# A minibinder against an AP complex sigma subunit

A lysine projects from a helix of the target, AP complex subunit sigma from Carpediemonas membranifera, into a cluster of aspartates on the starting binder. Nearby, the binder's second strand pairs with a target strand, and its second helix rests against a target leucine.

Target sequence: MIEAALIFNYHGKPRLSKFYESDYTPEEQKAVIKAVYQAVSNRPDSYCNFVSTDGIPLKGDGLKLVYRHYATLYVVMIVDQTESSLAILDLIQTFVEGLNKVMENVCELDMVLNTDRVVMVLDELIMGGMVSETTLASLAEVMTIQKRMLGPAKPPSGKK

Starting binder, 64 residues: GRQFYFPDLIRNFTVILDEEDIKSLSDEELLRIFRENRVSPDNYTVDEDGDYFFTPTPELLAQQ

Predicted complex (target, then binder):
Amino acid sequence: MIEAALIFNYHGKPRLSKFYESDYTPEEQKAVIKAVYQAVSNRPDSYCNFVSTDGIPLKGDGLKLVYRHYATLYVVMIVDQTESSLAILDLIQTFVEGLNKVMENVCELDMVLNTDRVVMVLDELIMGGMVSETTLASLAEVMTIQKRMLGPAKPPSGKK
Amino acid sequence: GRQFYFPDLIRNFTVILDEEDIKSLSDEELLRIFRENRVSPDNYTVDEDGDYFFTPTPELLAQQ
């Protein structure tokens, strides 16, 4: 089961969170987000992508943290012991590839202005905390249909 | 700087911005974020760190 998916920008600022367990209050979610940032921030890219959840105020026992650092963002997934950490690492890669297919730029503000697209990519991969068997090809087809219905993504502000 | 949390309680999905983001976004972009997360700029709490948590309008709360 996936407990949470978290996205931080290049500077380590939290941007998006989705908790699949509904018993976290927004304040409890903030506490988790802050602790995760402290656990993954400033790690060199050569460091292991599997991090202990010790000191993170999670409600489940035996949870694992898997993350990847990309040029413009960090993607973190918190999962239970039934999930393979290597499989979750591949899931994160598939998620980012899905985002790249639905947005011109996968940068911090494009994501917060196009959250319907971000959630749709997440929901194709994870349903109720369970990893879907959706392939990348299937995801691209679904996102192409959604993109036609939603219109083009808006650019970040500062140029308007 | 202080942070601004836009939780969508239906999807358990939260958008998080800081003061620089609030200053750089247009009014239309900010209104879009409020609308998509089903929260209002007039309904919020502030925690001990000075961070803002937007909440559903009283009308949405009364429907529960």

All structures and outcomes here are model predictions, and none has been checked by experiment. Each trial makes its substitutions in the binder and is compared with the reference, the best design so far.

## The paired strand and the acidic cluster

Q: Ile16 lies against target Pro14 and Arg15, and Asp18 forms a salt bridge with target Lys13. What do Ile16 to Met and Asp18 to Pro do?

A: They are expected to hurt. Methionine reaches further, to target Ile33, but the salt bridge goes, as does a hydrogen bond to target Arg15. Proline may also strain the strand.

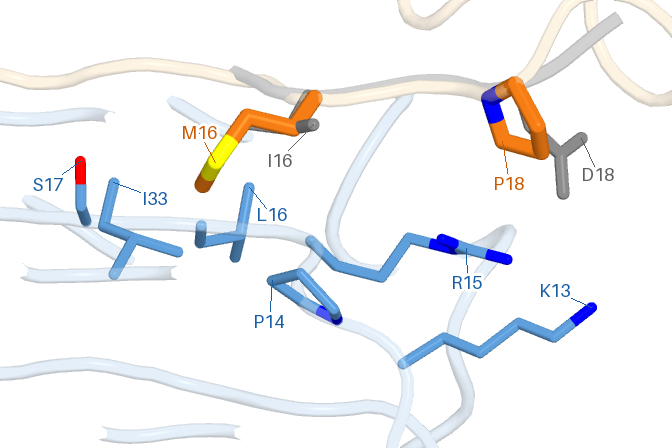
Ile16 to Met and Asp18 to Pro near target Lys13, Pro14 and Arg15, with old side chains gray, new ones orange and target residues blue. Here and below, any dashes link polar atoms that lie close in one sampled model; the text follows the consensus of the predictions, so the two can differ.

Q: Tyr5 rests against target Lys30, while Arg11 touches target Lys18 and Val119. How do Tyr5 to Gln and Arg11 to Gln fare?

A: They come out far behind in the prediction, with no reliable placement of the binder. Losing the ring, the long cationic side chain or both could be responsible.

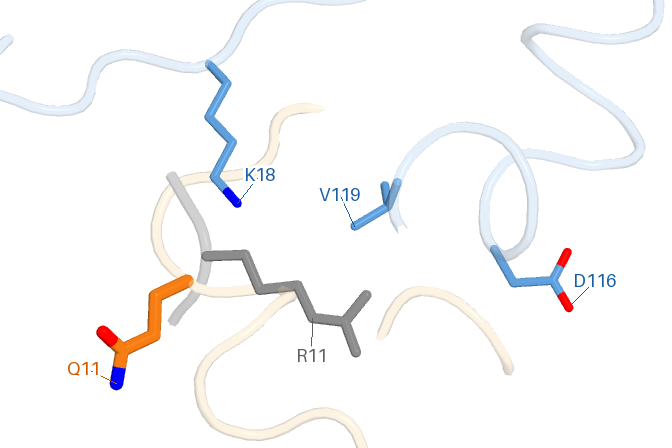
Arg11 to Gln beside target Lys18, Asp116 and Val119.

Q: Phe13 nestles among target Leu16, Lys18, Thr115, Val118 and Val119, and Asp49 pairs with target Lys30 and Lys34. What follows from Phe13 to His and Asp49 to Glu?

A: The pair is expected to hurt. Glutamate keeps the salt bridges, but histidine loses target Leu16 and Val118. This largely hydrophobic pocket probably suits the less polar ring.

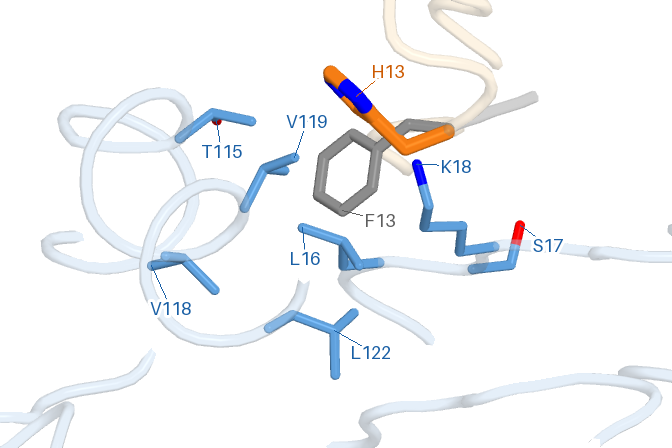
Phe13 to His among target Leu16, Lys18, Thr115, Val118 and Val119.

Q: Like Asp49, Asp51 forms a salt bridge with target Lys30. What about Asp49 to Tyr with Asp51 to Asn?

A: The prediction puts this far behind and cannot settle on a bound arrangement. Both substitutions remove negative charge, which the target's lysines probably favor.

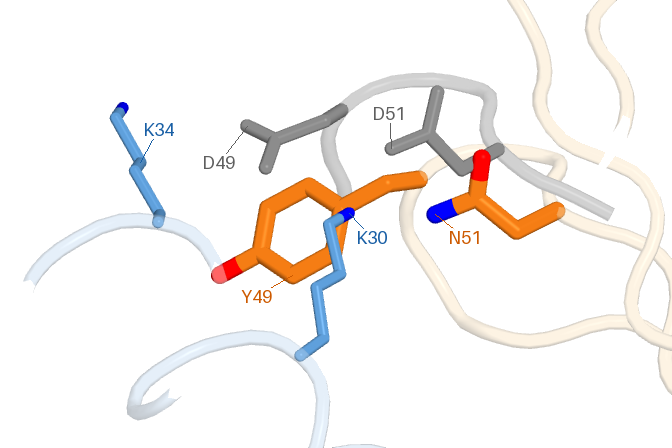
Asp49 to Tyr and Asp51 to Asn near target Lys30 and Lys34.

## The second helix and the sheet

Q: Pro7 has no lasting target contact, and Glu36 hydrogen-bonds to target Thr115 close to target Asp116. Where do Pro7 to His and Glu36 to Gln lead?

A: They come out ahead in the prediction and enter the reference. Histidine meets target Pro26, glutamine adds hydrogen bonds to the backbone of target Leu113 and Thr115, and binder Asn12 gains contacts with target Phe19 and Gln29. Relief of repulsion from target Asp116 plausibly contributes, though neither substitution is tried alone.

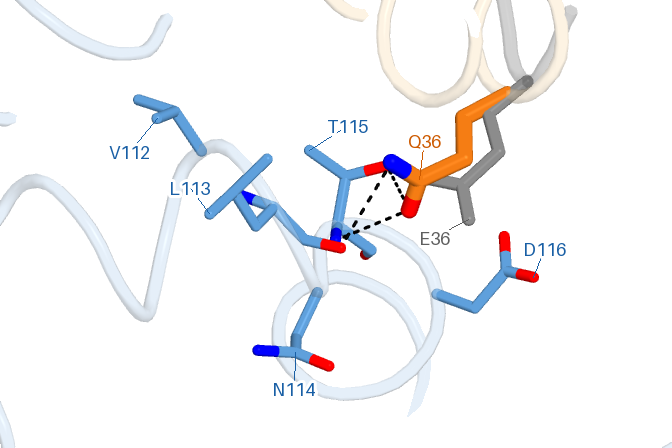
Glu36 to Gln beside target Leu113, Thr115 and Asp116.

Q: Asp47 also pairs with target Lys30, and Phe53 covers target Pro26, Glu27 and Lys30. What is the effect of Asp47 to Glu and Phe53 to Gln?

A: They are expected to hurt badly. The longer acid loses its salt bridge and sits near the like-charged target Glu27, while glutamine only grazes the surface the ring covered. Both reach and packing seem to suffer.

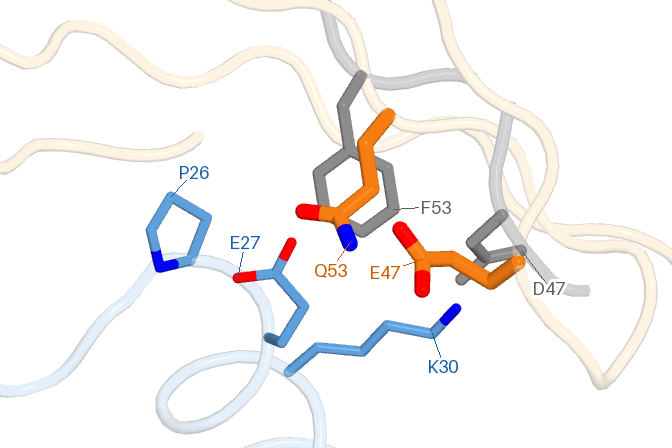
Asp47 to Glu and Phe53 to Gln near target Pro26, Glu27 and Lys30.

Q: Arg11 now also hydrogen-bonds to target Thr115, and Asn12 to target Gln29 and the backbone of target Phe19. How does the binder take Arg11 to Glu and Asn12 to Leu?

A: It falls far behind in the prediction, and its position becomes uncertain. Leucine's side chain cannot form hydrogen bonds, and glutamate may be repelled by target Asp116.

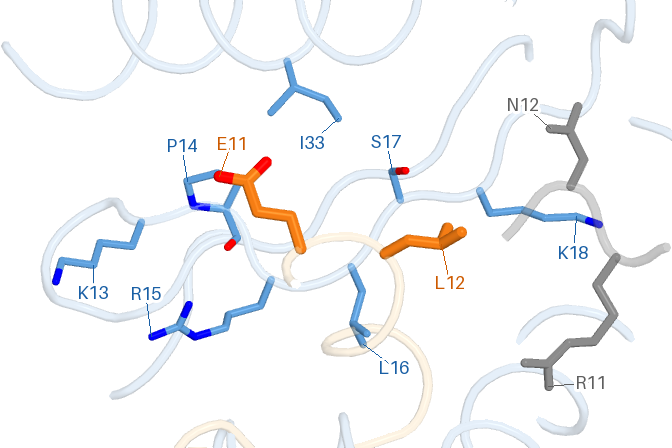
Arg11 to Glu and Asn12 to Leu, overlaid on the reference pose, with target Lys13 through Lys18 and Ile33.

Q: Thr14 pairs through its backbone with target Ser17 and hydrogen-bonds to target Gln29, while Gln36 bonds to target Leu113 and Thr115. What happens with Thr14 to Ser and Gln36 to Ile?

A: This is expected to hurt. Serine keeps the strand pairing but loses target Gln29, and isoleucine merely leans on target Thr115. The missing hydrogen bonds are a likely cost.

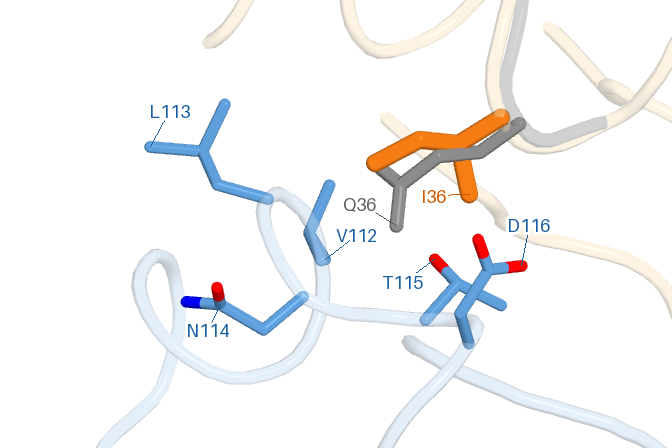
Gln36 to Ile beside target Leu113, Thr115 and Asp116.

Q: Leu17 touches target Val112, and Glu29 lies along target Leu113. What comes of Leu17 to Phe and Glu29 to Met?

A: The variant comes out far behind in the prediction. Both contacts persist, although binder Arg11 loses target Thr115 and binder Phe53 loses target Glu27. These shifts do not readily explain so large a drop.

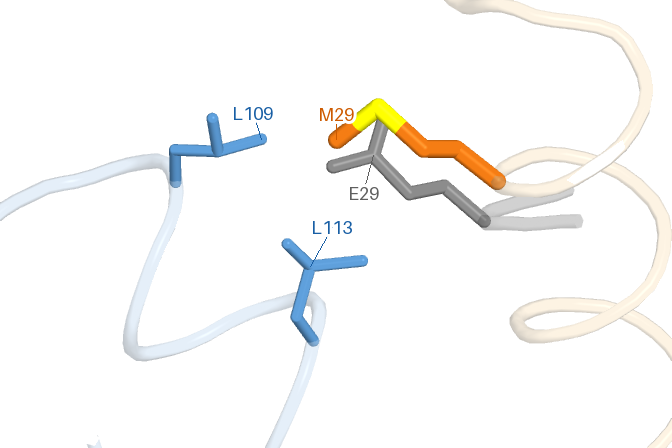
Glu29 to Met near target Leu109 and Leu113.

Q: With Tyr5 against target Lys30 and Leu17 against target Val112, how do Tyr5 to Arg and Leu17 to Val compare?

A: They are expected to hurt, though each keeps its partner. Arginine brings positive charge beside a lysine, and valine may fit less snugly than leucine.

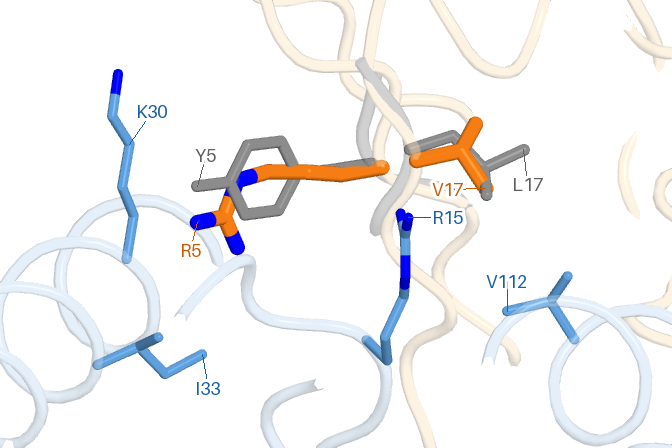
Tyr5 to Arg and Leu17 to Val with target Arg15, Lys30, Ile33 and Val112.

## The rim and the patch around target Leu113

Q: Gln3 only brushes target Pro14, and Thr55 has no persistent target contact. What do Gln3 to Tyr and Thr55 to Leu bring?

A: They are expected to help, and both join the reference. Tyrosine settles against target Pro14, and binder Asn12 gains a hydrogen bond to the backbone of target Glu21. Aromatic rings stack well on proline, a plausible reason, but Leu55 could contribute while staying off the target.

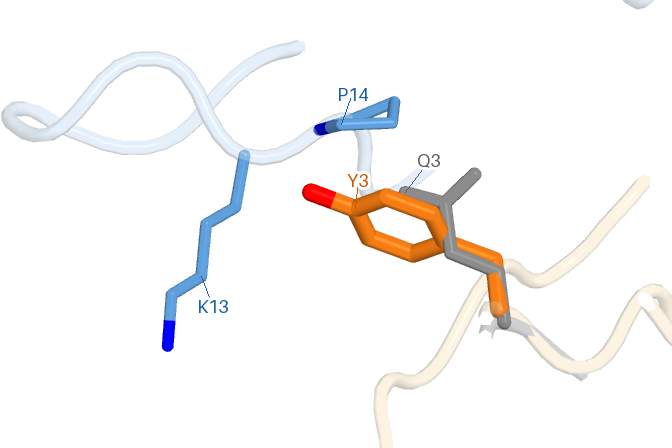
Gln3 to Tyr beside target Lys13 and Pro14.

Q: Ile33 sits against target Leu113, and Tyr5 still meets target Lys30. What is the result of Tyr5 to Glu and Ile33 to Phe?

A: The design lands far behind in the prediction, without a dependable binding mode. Even an acid beside the lysine may be a poor replacement for the ring, or phenylalanine may crowd the helix contact.

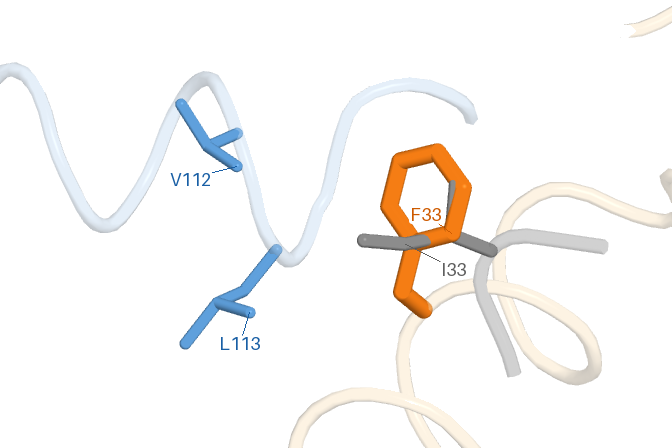
Ile33 to Phe near target Val112 and Leu113.

Q: Asp18 pairs with target Lys13, and Glu28 skims target Lys154. Do Asp18 to Gln and Glu28 to Asp matter?

A: The prediction is about level, so the reference stays. Glutamine still touches target Lys13, but the salt bridges to it from positions 18 and 20 vanish, and Asp28 makes no lasting contact. These charge pairs appear dispensable.

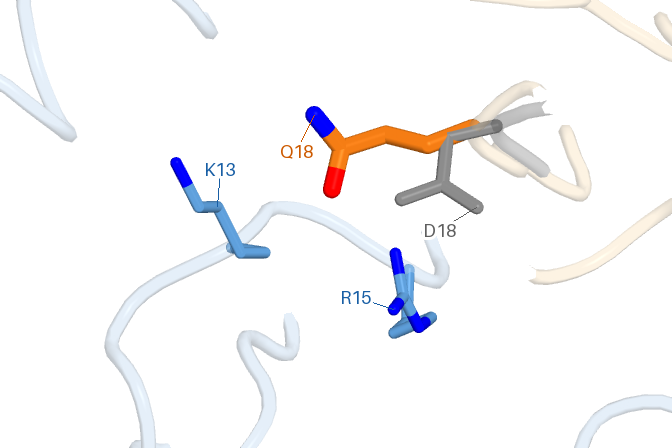
Asp18 to Gln beside target Lys13 and Arg15.

Q: Arg32 lies against target Leu113 and hydrogen-bonds to its backbone and to target Asn114, while Asp51 pairs with target Lys30. What about Arg32 to Lys and Asp51 to Lys?

A: Together they are expected to hurt. Lys32 keeps only the backbone bond, Lys51 hardly meets target Lys30, and binder Asp49 loses its bridge to that lysine too. Charge repulsion and the loss of arginine's broad hydrogen-bonding head may both count.

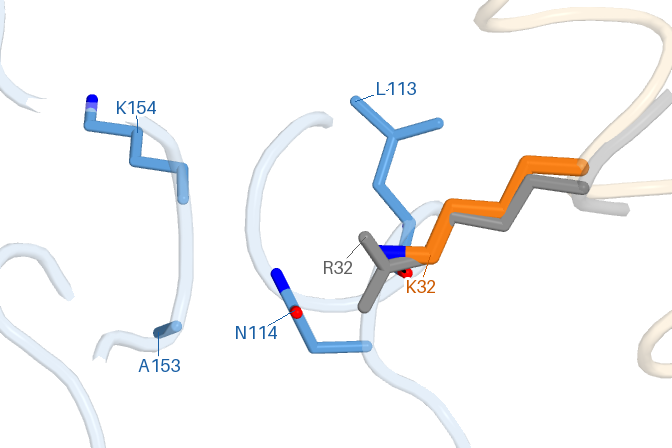
Arg32 to Lys near target Leu113, Asn114 and Lys154.

Q: Glu20 forms a salt bridge with target Lys13, and Thr45 lightly touches target Glu27. How do Glu20 to Gln and Thr45 to Val fare?

A: Little change is expected, and neither is kept. Both new residues lose touch with the target, again suggesting that pairing with target Lys13 adds little.

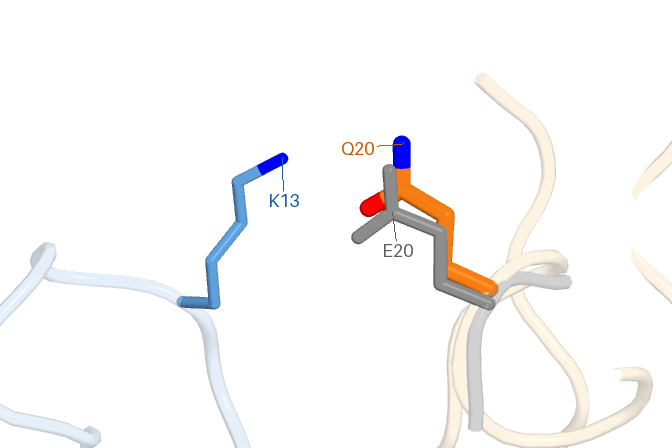
Glu20 to Gln near target Lys13.

## Along the paired strand

Q: Leu17 meets target Val112 and Asp18 meets target Lys13. What do Leu17 to Thr and Asp18 to Asn do?

A: They come out behind in the prediction. Threonine still reaches target Val112, asparagine only skims target Lys13 and Arg15, and binder Asn12 loses some contacts. Since position 18 has already lost its charge harmlessly, the smaller, polar residue at 17 is the likelier cause.

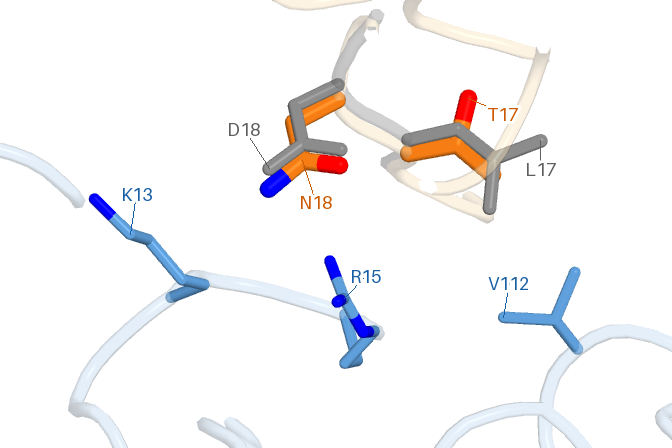
Leu17 to Thr and Asp18 to Asn with target Lys13, Arg15 and Val112.

Q: Asp18 and Asp47 pair with target Lys13 and Lys30, respectively. What follows from Asp18 to Trp and Asp47 to Glu?

A: They are expected to hurt severely. Tryptophan lies against target Lys13, and glutamate trades target Lys30 for Lys34. Both trials containing Glu47 lose that bridge and do very poorly, which suggests aspartate's length matters, though tryptophan's bulk may share the blame.

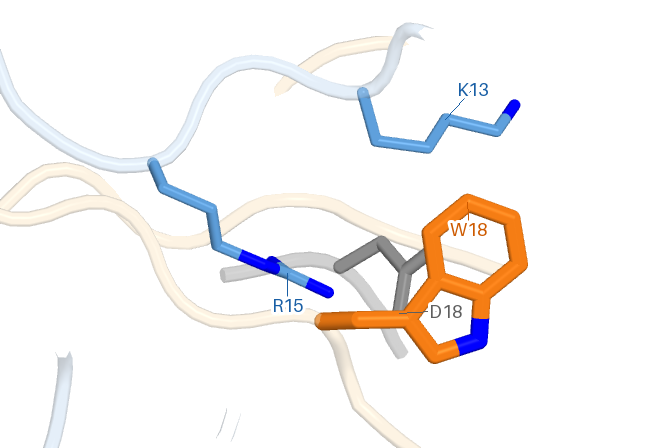
Asp18 to Trp beside target Lys13 and Arg15.

Q: Asp18 has its bridge to target Lys13, while Ser24 makes no regular target contact. What about Asp18 to Ser and Ser24 to Gly?

A: The prediction is essentially unchanged, and the reference stands. Serine makes only glancing contact with target Lys13 and Arg15, and glycine stays clear of the target. Position 18 seems to manage without a charge.

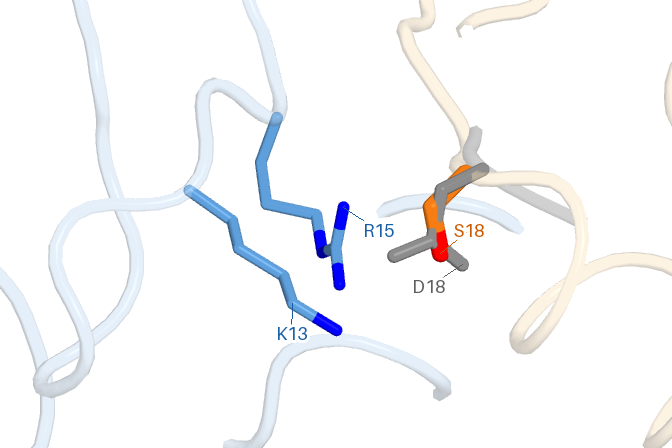
Asp18 to Ser beside target Lys13 and Arg15.

Q: Val15 sits against target Leu16 and Val112, and Phe53 against target Pro26, Glu27 and Lys30. How do Val15 to Thr and Phe53 to Tyr turn out?

A: They come out behind in the prediction. Threonine keeps valine's neighbors, while tyrosine loses target Glu27. Each adds a hydroxyl to a nonpolar contact, where shedding water may be costly.

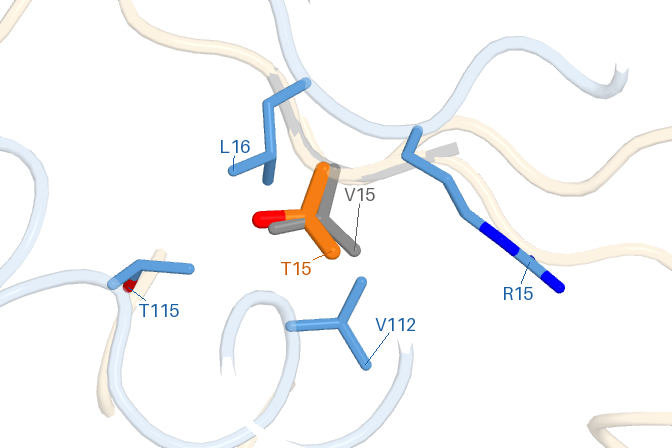
Val15 to Thr among target Arg15, Leu16, Val112 and Thr115.

## What this target wants from a binder

The best design carries Gln3 to Tyr, Pro7 to His, Glu36 to Gln and Thr55 to Leu. It comes out far ahead of the start in the prediction, with a confidently modelled interface.

Final binder: GRYFYFHDLIRNFTVILDEEDIKSLSDEELLRIFRQNRVSPDNYTVDEDGDYFFLPTPELLAQQ

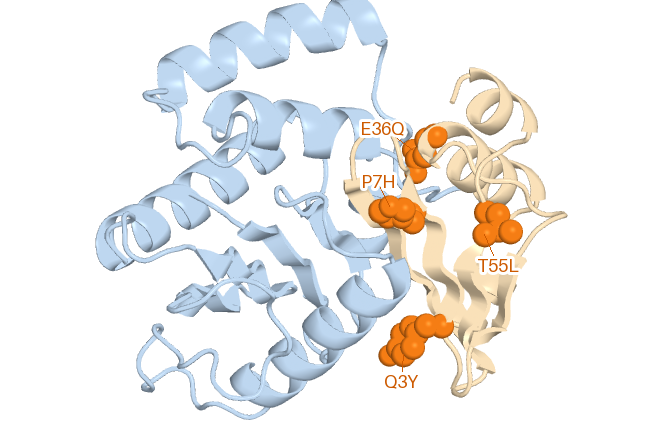
The final complex, with the target pale blue, the binder pale orange and side chains that differ from the start as orange spheres.

Because substitutions came in pairs, preferences at single positions are inferences. The predictions favor a binder strand paired with target Arg15 through Phe19, with Arg11 and Asn12 supplying hydrogen bonds. They favor Phe13 in the pocket by target Leu16 and Val118, and aliphatic Val15 and Leu17 against target Val112.

Around target Lys30, they favor aspartates at binder positions 47, 49 and 51, along with the rings of Tyr5 and Phe53. Binder Tyr3 and His7 cover target Pro14 and Pro26. On the binder's second helix, Arg32 and Ile33 suit target Leu113, and a neutral amide at 36 suits target Thr115 beside the acidic Asp116.

The salt bridges to target Lys13 appear optional. The predictions argue against positive charge near target Lys30, a longer acid at binder position 47, polar groups in the hydrophobic contacts, and extra bulk at binder positions 17 and 33.